# A nanobody against the methionine-rich face of an SCP2 domain

A helical methionine stood out on the target, an SCP2 sterol-binding domain-containing protein from Bacteroidota, because the starting nanobody gathered both framework and CDR3 side chains around it. All structures and binding effects described here were predicted by computer, and none was measured in a laboratory.

Target sequence: MDLTTATQKVQEKLQAAAGSLDATVKFVLGSEGTVFLNGNTNEVSNEDQDAQCTVMMEMADFHSMMDGDLNPMSAFMGGQMKIEGDMSVAMKLSSIFG

Starting nanobody: QVQLQESGGGLVQAGGSLRLSCTTSGFTSSIHVLSWFRQAPGEEREFVGAIRVSDGYTDYADSVKGRFTISRDNAKNTFYLQMNSLKTEDTAVYYCAAAALDPTSPGTYRAYWGQGTQVTVSS

Predicted starting complex, target first:
Amino acid sequence: MDLTTATQKVQEKLQAAAGSLDATVKFVLGSEGTVFLNGNTNEVSNEDQDAQCTVMMEMADFHSMMDGDLNPMSAFMGGQMKIEGDMSVAMKLSSIFG
Amino acid sequence: QVQLQESGGGLVQAGGSLRLSCTTSGFTSSIHVLSWFRQAPGEEREFVGAIRVSDGYTDYADSVKGRFTISRDNAKNTFYLQMNSLKTEDTAVYYCAAAALDPTSPGTYRAYWGQGTQVTVSS
């Protein structure tokens, strides 16, 4: 999975769950780049902006998560996902990406 | 020192119920999320469910949804996993795990794990 595909999948999930995320989230996907999402405006970009919740993981693990093969809480507790900022926002990601 | 201690595991017949406890102590910051995981012999550790401490929001793996319930007892810093309608495939070591702020890396969350408690469901 490349950054363009990851960005499209995030956009699709965010649009499908419109209004359920009222926060900003930044995915830092290893060396592949950044996917920034604003749940208040339903916008997704690849710009590296400050977010209320920053999620750091490798692209391979992100791909597994987007495919439903890796639960977000499992990824965090297993060390595939690192979280900075507002952890309560990260729990909402399970409902959006699950 | 941070501690998570599971208890309440044991042998139970299929169709039965069991309640596990996770007692937490020694945290310097609030626990944000409490999760339950399980691991059967020769398998990877599997997510069971989680509770967000701030508002009580819960999420469960599909395999246990409707049968397992996570709750907490504020007075004793204790979290529970109520397991109903148990099946032989629920046999595993069950772990509780907490997400809390890492005191050595500001703004970052860290996972803390218990030692595990064995649940055996016999047919």

Numbering ran sequentially along each chain, without an antibody scheme, making that methionine target M77. Each mutant was built from and compared with the incumbent, the best design up to that point.

## The hydrophobic face around target M77 and M87

The first mutant was V33->Y/A111->F. In the binder, V33 of CDR1 lay against target M73, M87 and M91, and A111 of CDR3 against target M77. The pair ranked worse than the start. No reliable pose emerged, so crowding by either new ring was only a possible explanation.

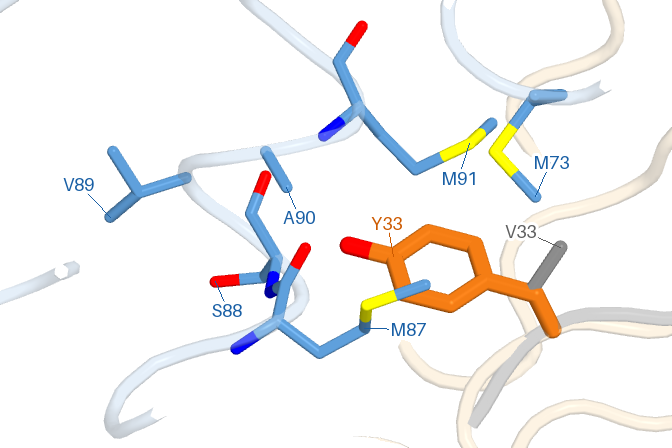
V33->Y laid onto the earlier pose near target M73, M87 and M91, with the old side chain gray, the new one orange and target residues blue. The close-ups each come from a single predicted structure, whose polar contacts are dashed; a bond that most other predictions lack is treated as absent in the text.

A97->M/Y109->L altered CDR3, where A97 touched target M77. The binder's Y109 rested on target F76, I83 and M87 and hydrogen-bonded to the target backbone at I83, G85 and M87. This mutant also ranked worse, and its placement was uncertain. Either the added bulk or the missing tyrosine could have been responsible.

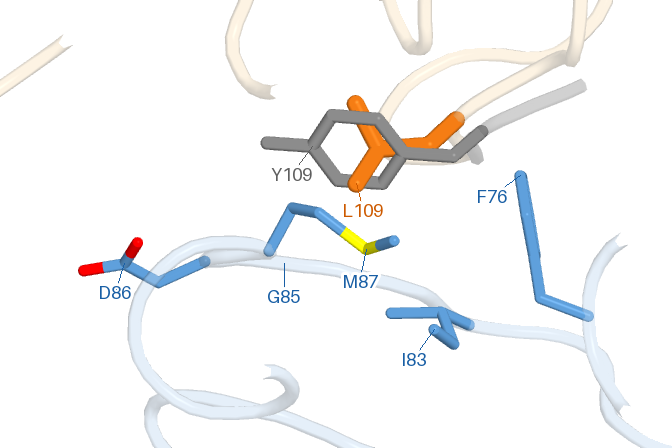
Y109->L beside target F76, I83, G85 and M87.

A98->I enlarged a CDR3 alanine that only grazed target M77. The ranking hardly moved, and the incumbent stayed. Isoleucine made equally faint contact, suggesting that this side chain pointed largely away from the target.

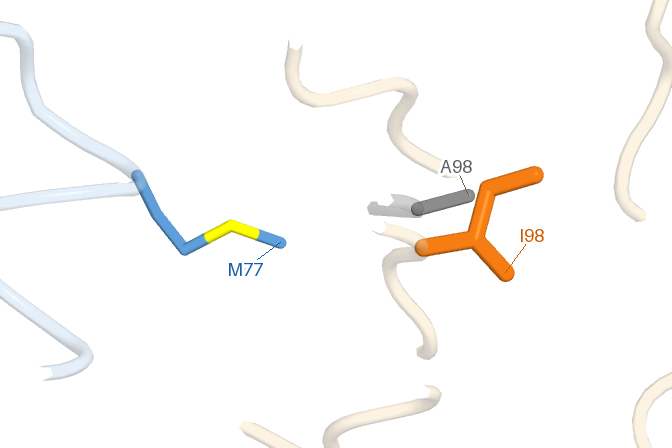
A98->I near target M77.

## CDR1 outside the contact surface

T28->V changed a CDR1 residue with no lasting target contact. It ranked better and became the incumbent. Valine made no lasting contact either, and the backbone hydrogen bond between binder Y109 and target I83 disappeared, so the contacts did not explain the gain.

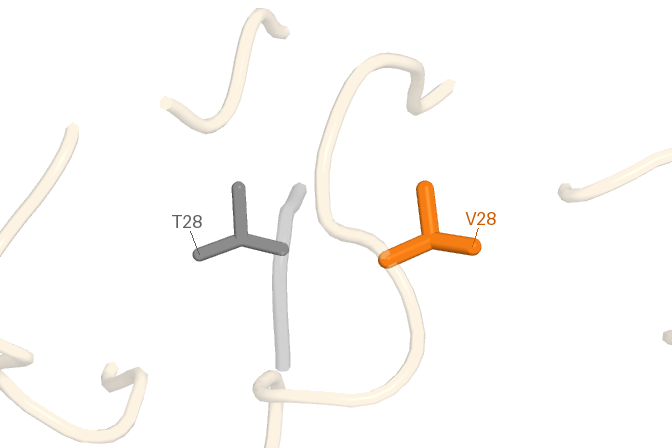
T28->V, with the old binder laid onto the new pose and no target residue near enough to draw.

## CDR3 against target F76 and M77

A111->G removed the binder methyl group that rested on target M77. The mutant ranked far better and was carried forward. Glycine just brushed target F76 and M77, while binder Y109 gained packing against target G85. Having no side chain may have let CDR3 settle more comfortably against the helix, or adopt a backbone shape that other residues resist.

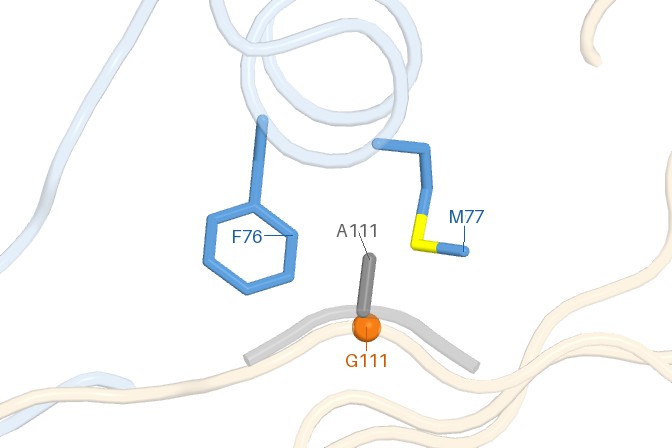
A111->G beside target F76 and M77.

A99->G made the same cut at a CDR3 alanine that leaned on target F76. It ranked worse. Only glancing contacts with target F76 and M87 remained, so this methyl group had probably filled useful space.

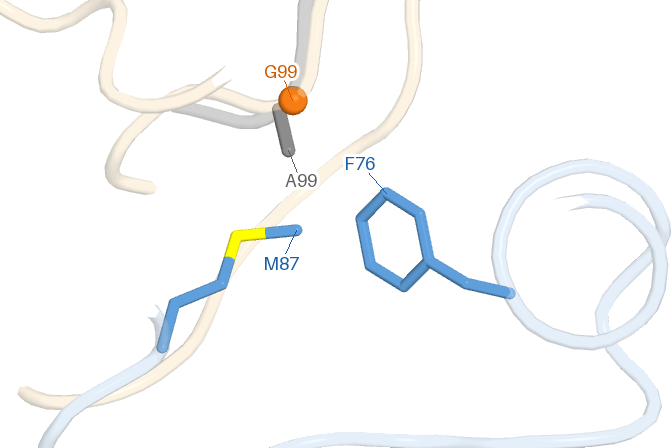
A99->G near target F76 and M87.

With G111->V, a branched side chain replaced the binder glycine that skimmed target F76 and M77. The result ranked far worse and could not be placed with confidence. Valine is both bulkier and more restrictive of the backbone, and either property might have undone the fit.

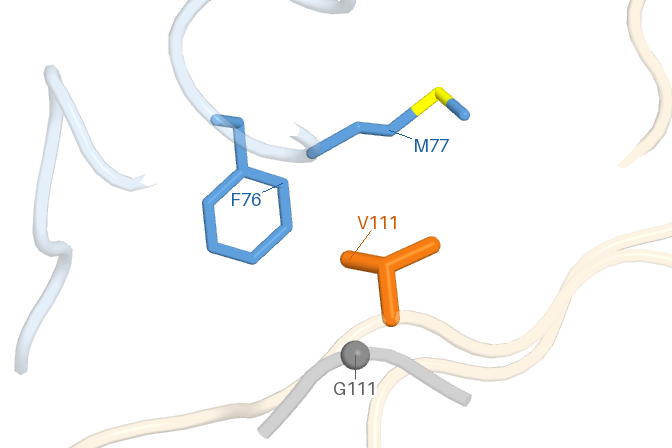
G111->V next to target F76 and M77.

A99->E put a charge where the binder's alanine met target F76. This ranked far worse. Glutamate reached target M73, F76, M77 and M87, but binder D59 lost its hydrogen bond to target S94, and binder Y109 its packing on target G85. Burying a carboxylate among nonpolar groups was probably costly, since they cannot replace its bonds to water.

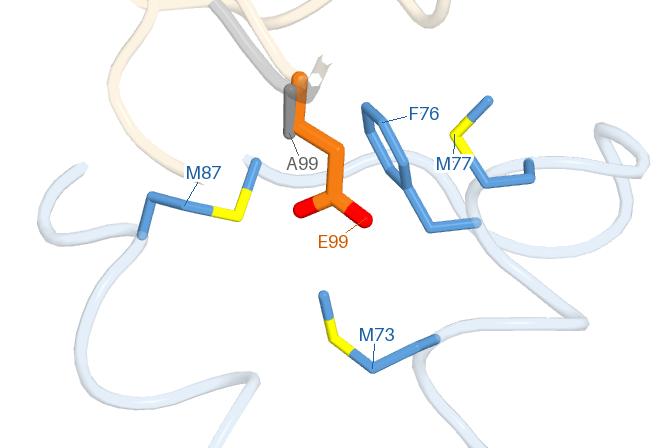
A99->E among target M73, F76, M77 and M87.

A99->L gave the same alanine, beside target F76, a larger nonpolar replacement. It too ranked far worse. Leucine touched the same target residues as glutamate, and binder R52 no longer sat near the like charge of target K92. Those apparent advantages did not help, which suggested that size itself was a problem at position 99.

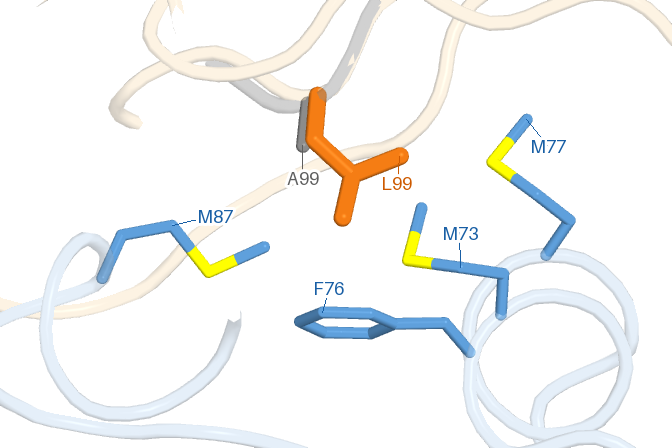
A99->L among target M73, F76, M77 and M87.

In A97->Y, a ring replaced the CDR3 methyl group lying against target M77. The mutant ranked far worse, with no dependable pose. Binder F37 and W113 had also bordered that methionine, probably leaving too little room for tyrosine.

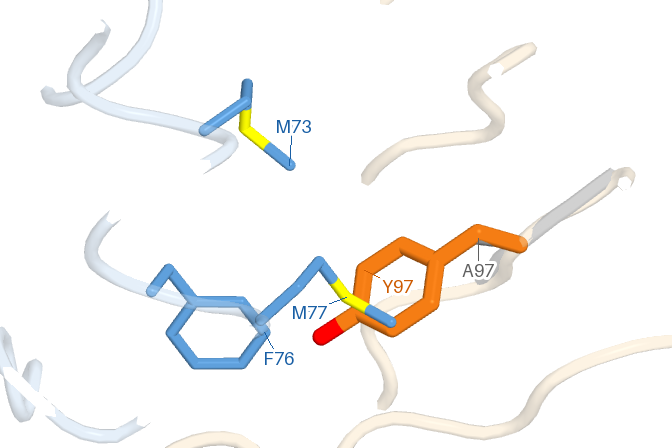
A97->Y laid onto the earlier pose near target M73, F76 and M77.

S105->R/G111->A changed a CDR3 serine with no persistent target contact and the glycine that grazed target F76 and M77. Together they ranked far worse. Arginine found no steady partner, and alanine again pressed on target M77. Binder F37 lost contact with target M73 and binder D59 its bond to target S94, although binder R52 also left the vicinity of target K92. The earlier single change at 111 made alanine the likelier cause, without clearing arginine.

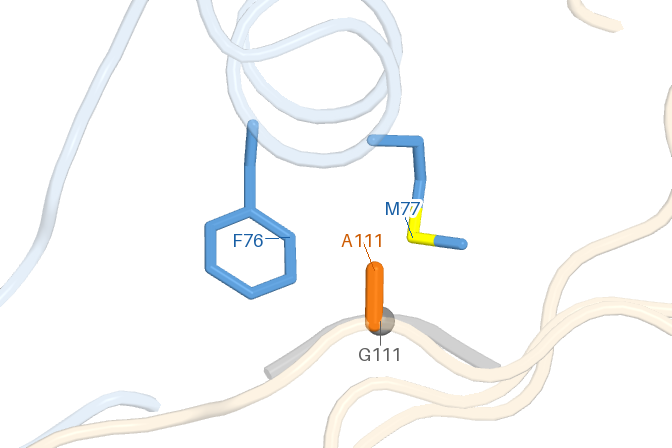
G111->A beside target F76 and M77.

## The loops around target E84 to K92

R52->S/T108->G involved two binder loops. R52 of CDR2 lay against target S88 and M91 and hydrogen-bonded to the backbone of that serine, with its positive charge close to target K92. T108 of CDR3 touched target E84. The mutant ranked better and became the incumbent.

Both new residues made only light contact, serine with target S88 and M91 and glycine with target I83 and E84. Binder D55 gained a salt bridge to target K92. Trading repulsion for attraction plausibly helped, though neither change was tested alone.

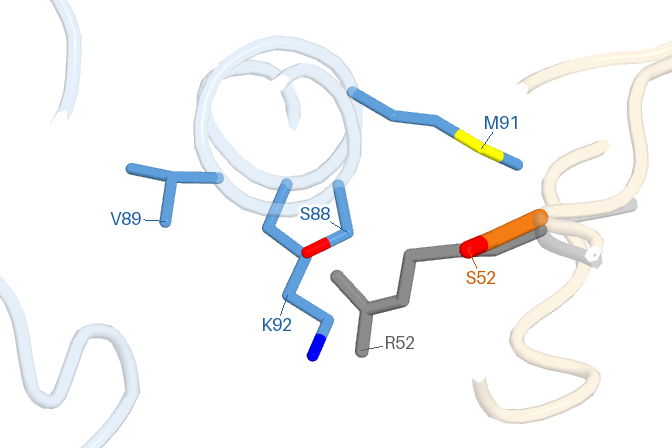
R52->S near target S88, M91 and K92.

Next came H32->T/R110->S. Binder H32 in CDR1 rested on target M87, while R110 in CDR3 scarcely reached target F76. The pair ranked better, and both changes were kept. Threonine merely brushed target M87, serine stayed at the fringe of target F76, and binder G107 lost a backbone hydrogen bond with target G85. These contacts offered no clear reason for the improvement.

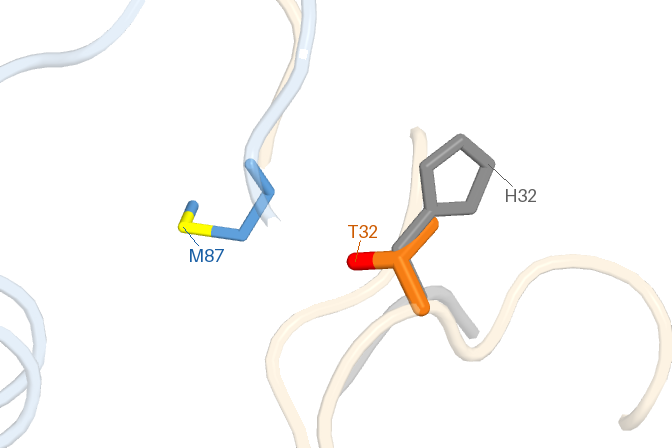
H32->T beside target M87.

## Across the site, from target M73 to K92

Y57->L/A99->V replaced a CDR2 tyrosine lying on target M91 and K92 and the CDR3 alanine that now touched target F76 and M87. It ranked far worse. Valine kept alanine's partners, but leucine lost target M91, and the salt bridge from binder D55 broke. Binder T32 and F37 gained packing on target M87 and M73, respectively. A loosened CDR2, crowding at 99, or both could have accounted for the drop.

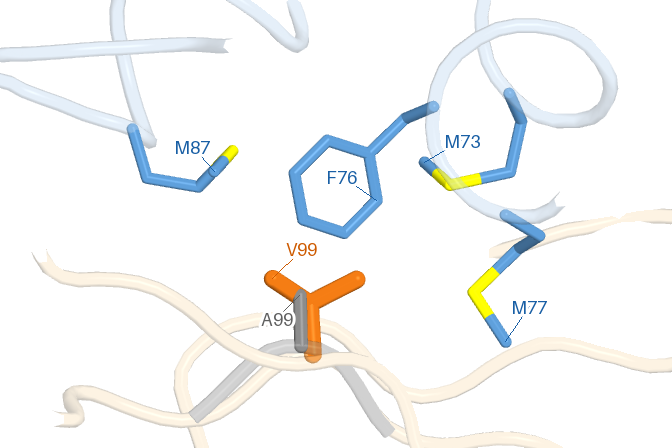
A99->V among target M73, F76, M77 and M87.

V33->W/G111->M enlarged the binder valine that met target M73, M87 and M91 and the glycine that skimmed target F76 and M77. The ranking was far worse. Tryptophan added a hydrogen bond to target S88, methionine pressed on target F76 and M77, and binder F37 reached target M73. However, binder A50 and Y57 lost target M91, and binder A97 lost target M77. The larger side chains may have propped the surfaces apart.

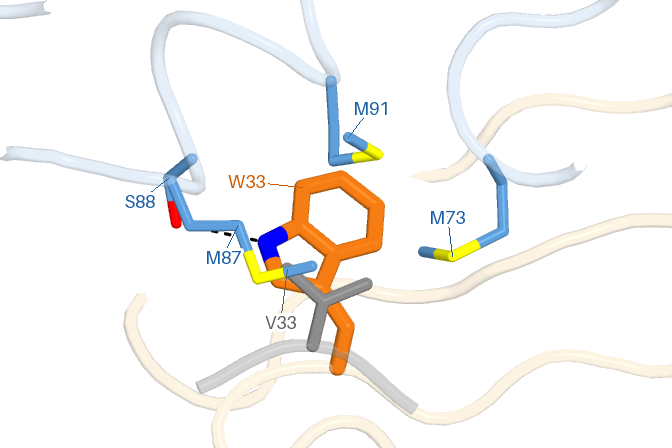
V33->W near target M73, M87, S88 and M91.

S52->R/V53->A altered CDR2, where serine lightly touched target S88 and M91 and valine had no regular target partner. This mutant ranked far worse. Arginine recovered its old contacts, including its closeness to target K92, while binder D55 lost the salt bridge and binder V33 lost target M87. That fitted the earlier charge explanation, though the change at 53 could have contributed.

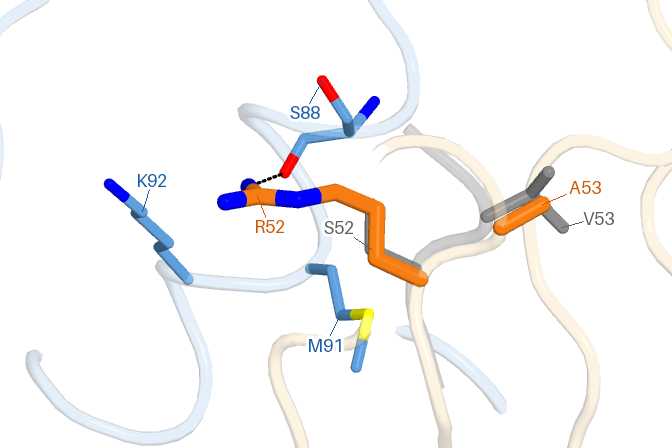
S52->R/V53->A near target S88, M91 and K92.

A97->L/Y109->W changed the CDR3 alanine on target M77 and the tyrosine that lay against target F76, I83, G85 and M87. The combination ranked far worse. Leucine only grazed target F76, and tryptophan bonded to the target backbone at I83 instead of G85 and M87. Contacts shifted elsewhere too: binder V33 exchanged target M73 for S88, binder R45 reached target M77, and binder A99 lost target F76. Added bulk at either position may have displaced the nanobody.

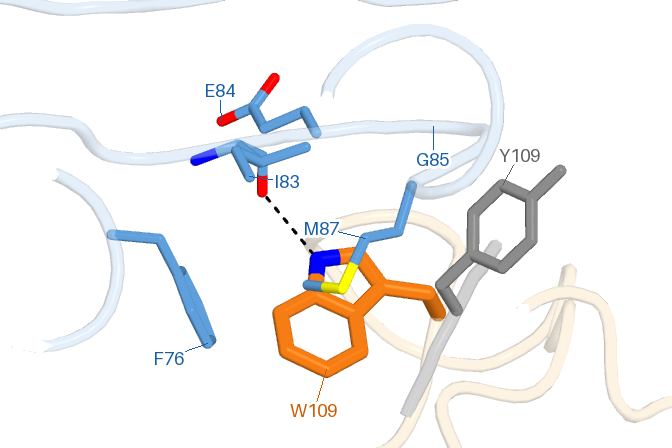
Y109->W near target F76, I83, G85 and M87, with the old binder laid onto the new pose.

## The whole interface

The best design carried T28->V/H32->T/R52->S/T108->G/R110->S/A111->G. It ranked far better than the start, and its interface was predicted with confidence.

Final nanobody: QVQLQESGGGLVQAGGSLRLSCTTSGFVSSITVLSWFRQAPGEEREFVGAISVSDGYTDYADSVKGRFTISRDNAKNTFYLQMNSLKTEDTAVYYCAAAALDPTSPGGYSGYWGQGTQVTVSS

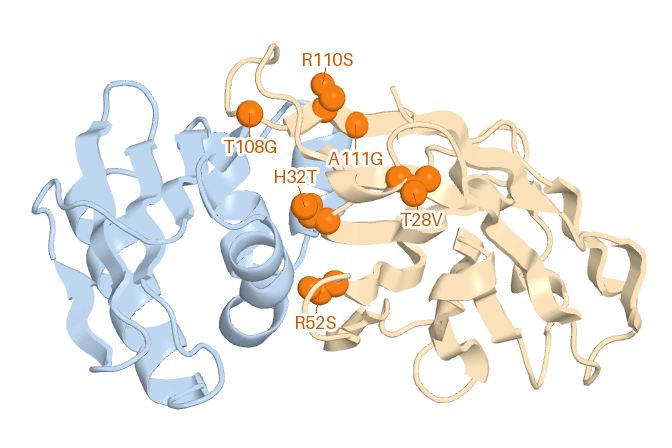
The final complex, with the target pale blue, the binder pale orange and side chains that differ from the start as orange spheres.

The predictions favored a close-fitting nonpolar surface over the target's methionines. Binder V33 met target M73, M87 and M91, the framework aromatics F37, F47 and W113 covered the stretch from target N71 to M77, and binder A50 and Y57 lay on target M91. Binder Y109 combined ring packing with hydrogen bonds to the target backbone. Replacements at binder 33, 57 and 109 all ranked worse, though each came with another change.

Facing target F76 and M77, the predictions favored very small binder residues: alanine at 97, alanine at 99 and glycine at 111. At the polar edge, they favored binder D55 paired with target K92, binder D59 bonded to target N71 and S94, and probably a small neutral residue at binder 52. They disfavored extra bulk at 97, 99 or 111, buried charge or a missing methyl group at 99 and, less certainly, a positive charge beside target K92. Even where a larger side chain added contacts, predicted binding was better served by leaving the target's own side chains room.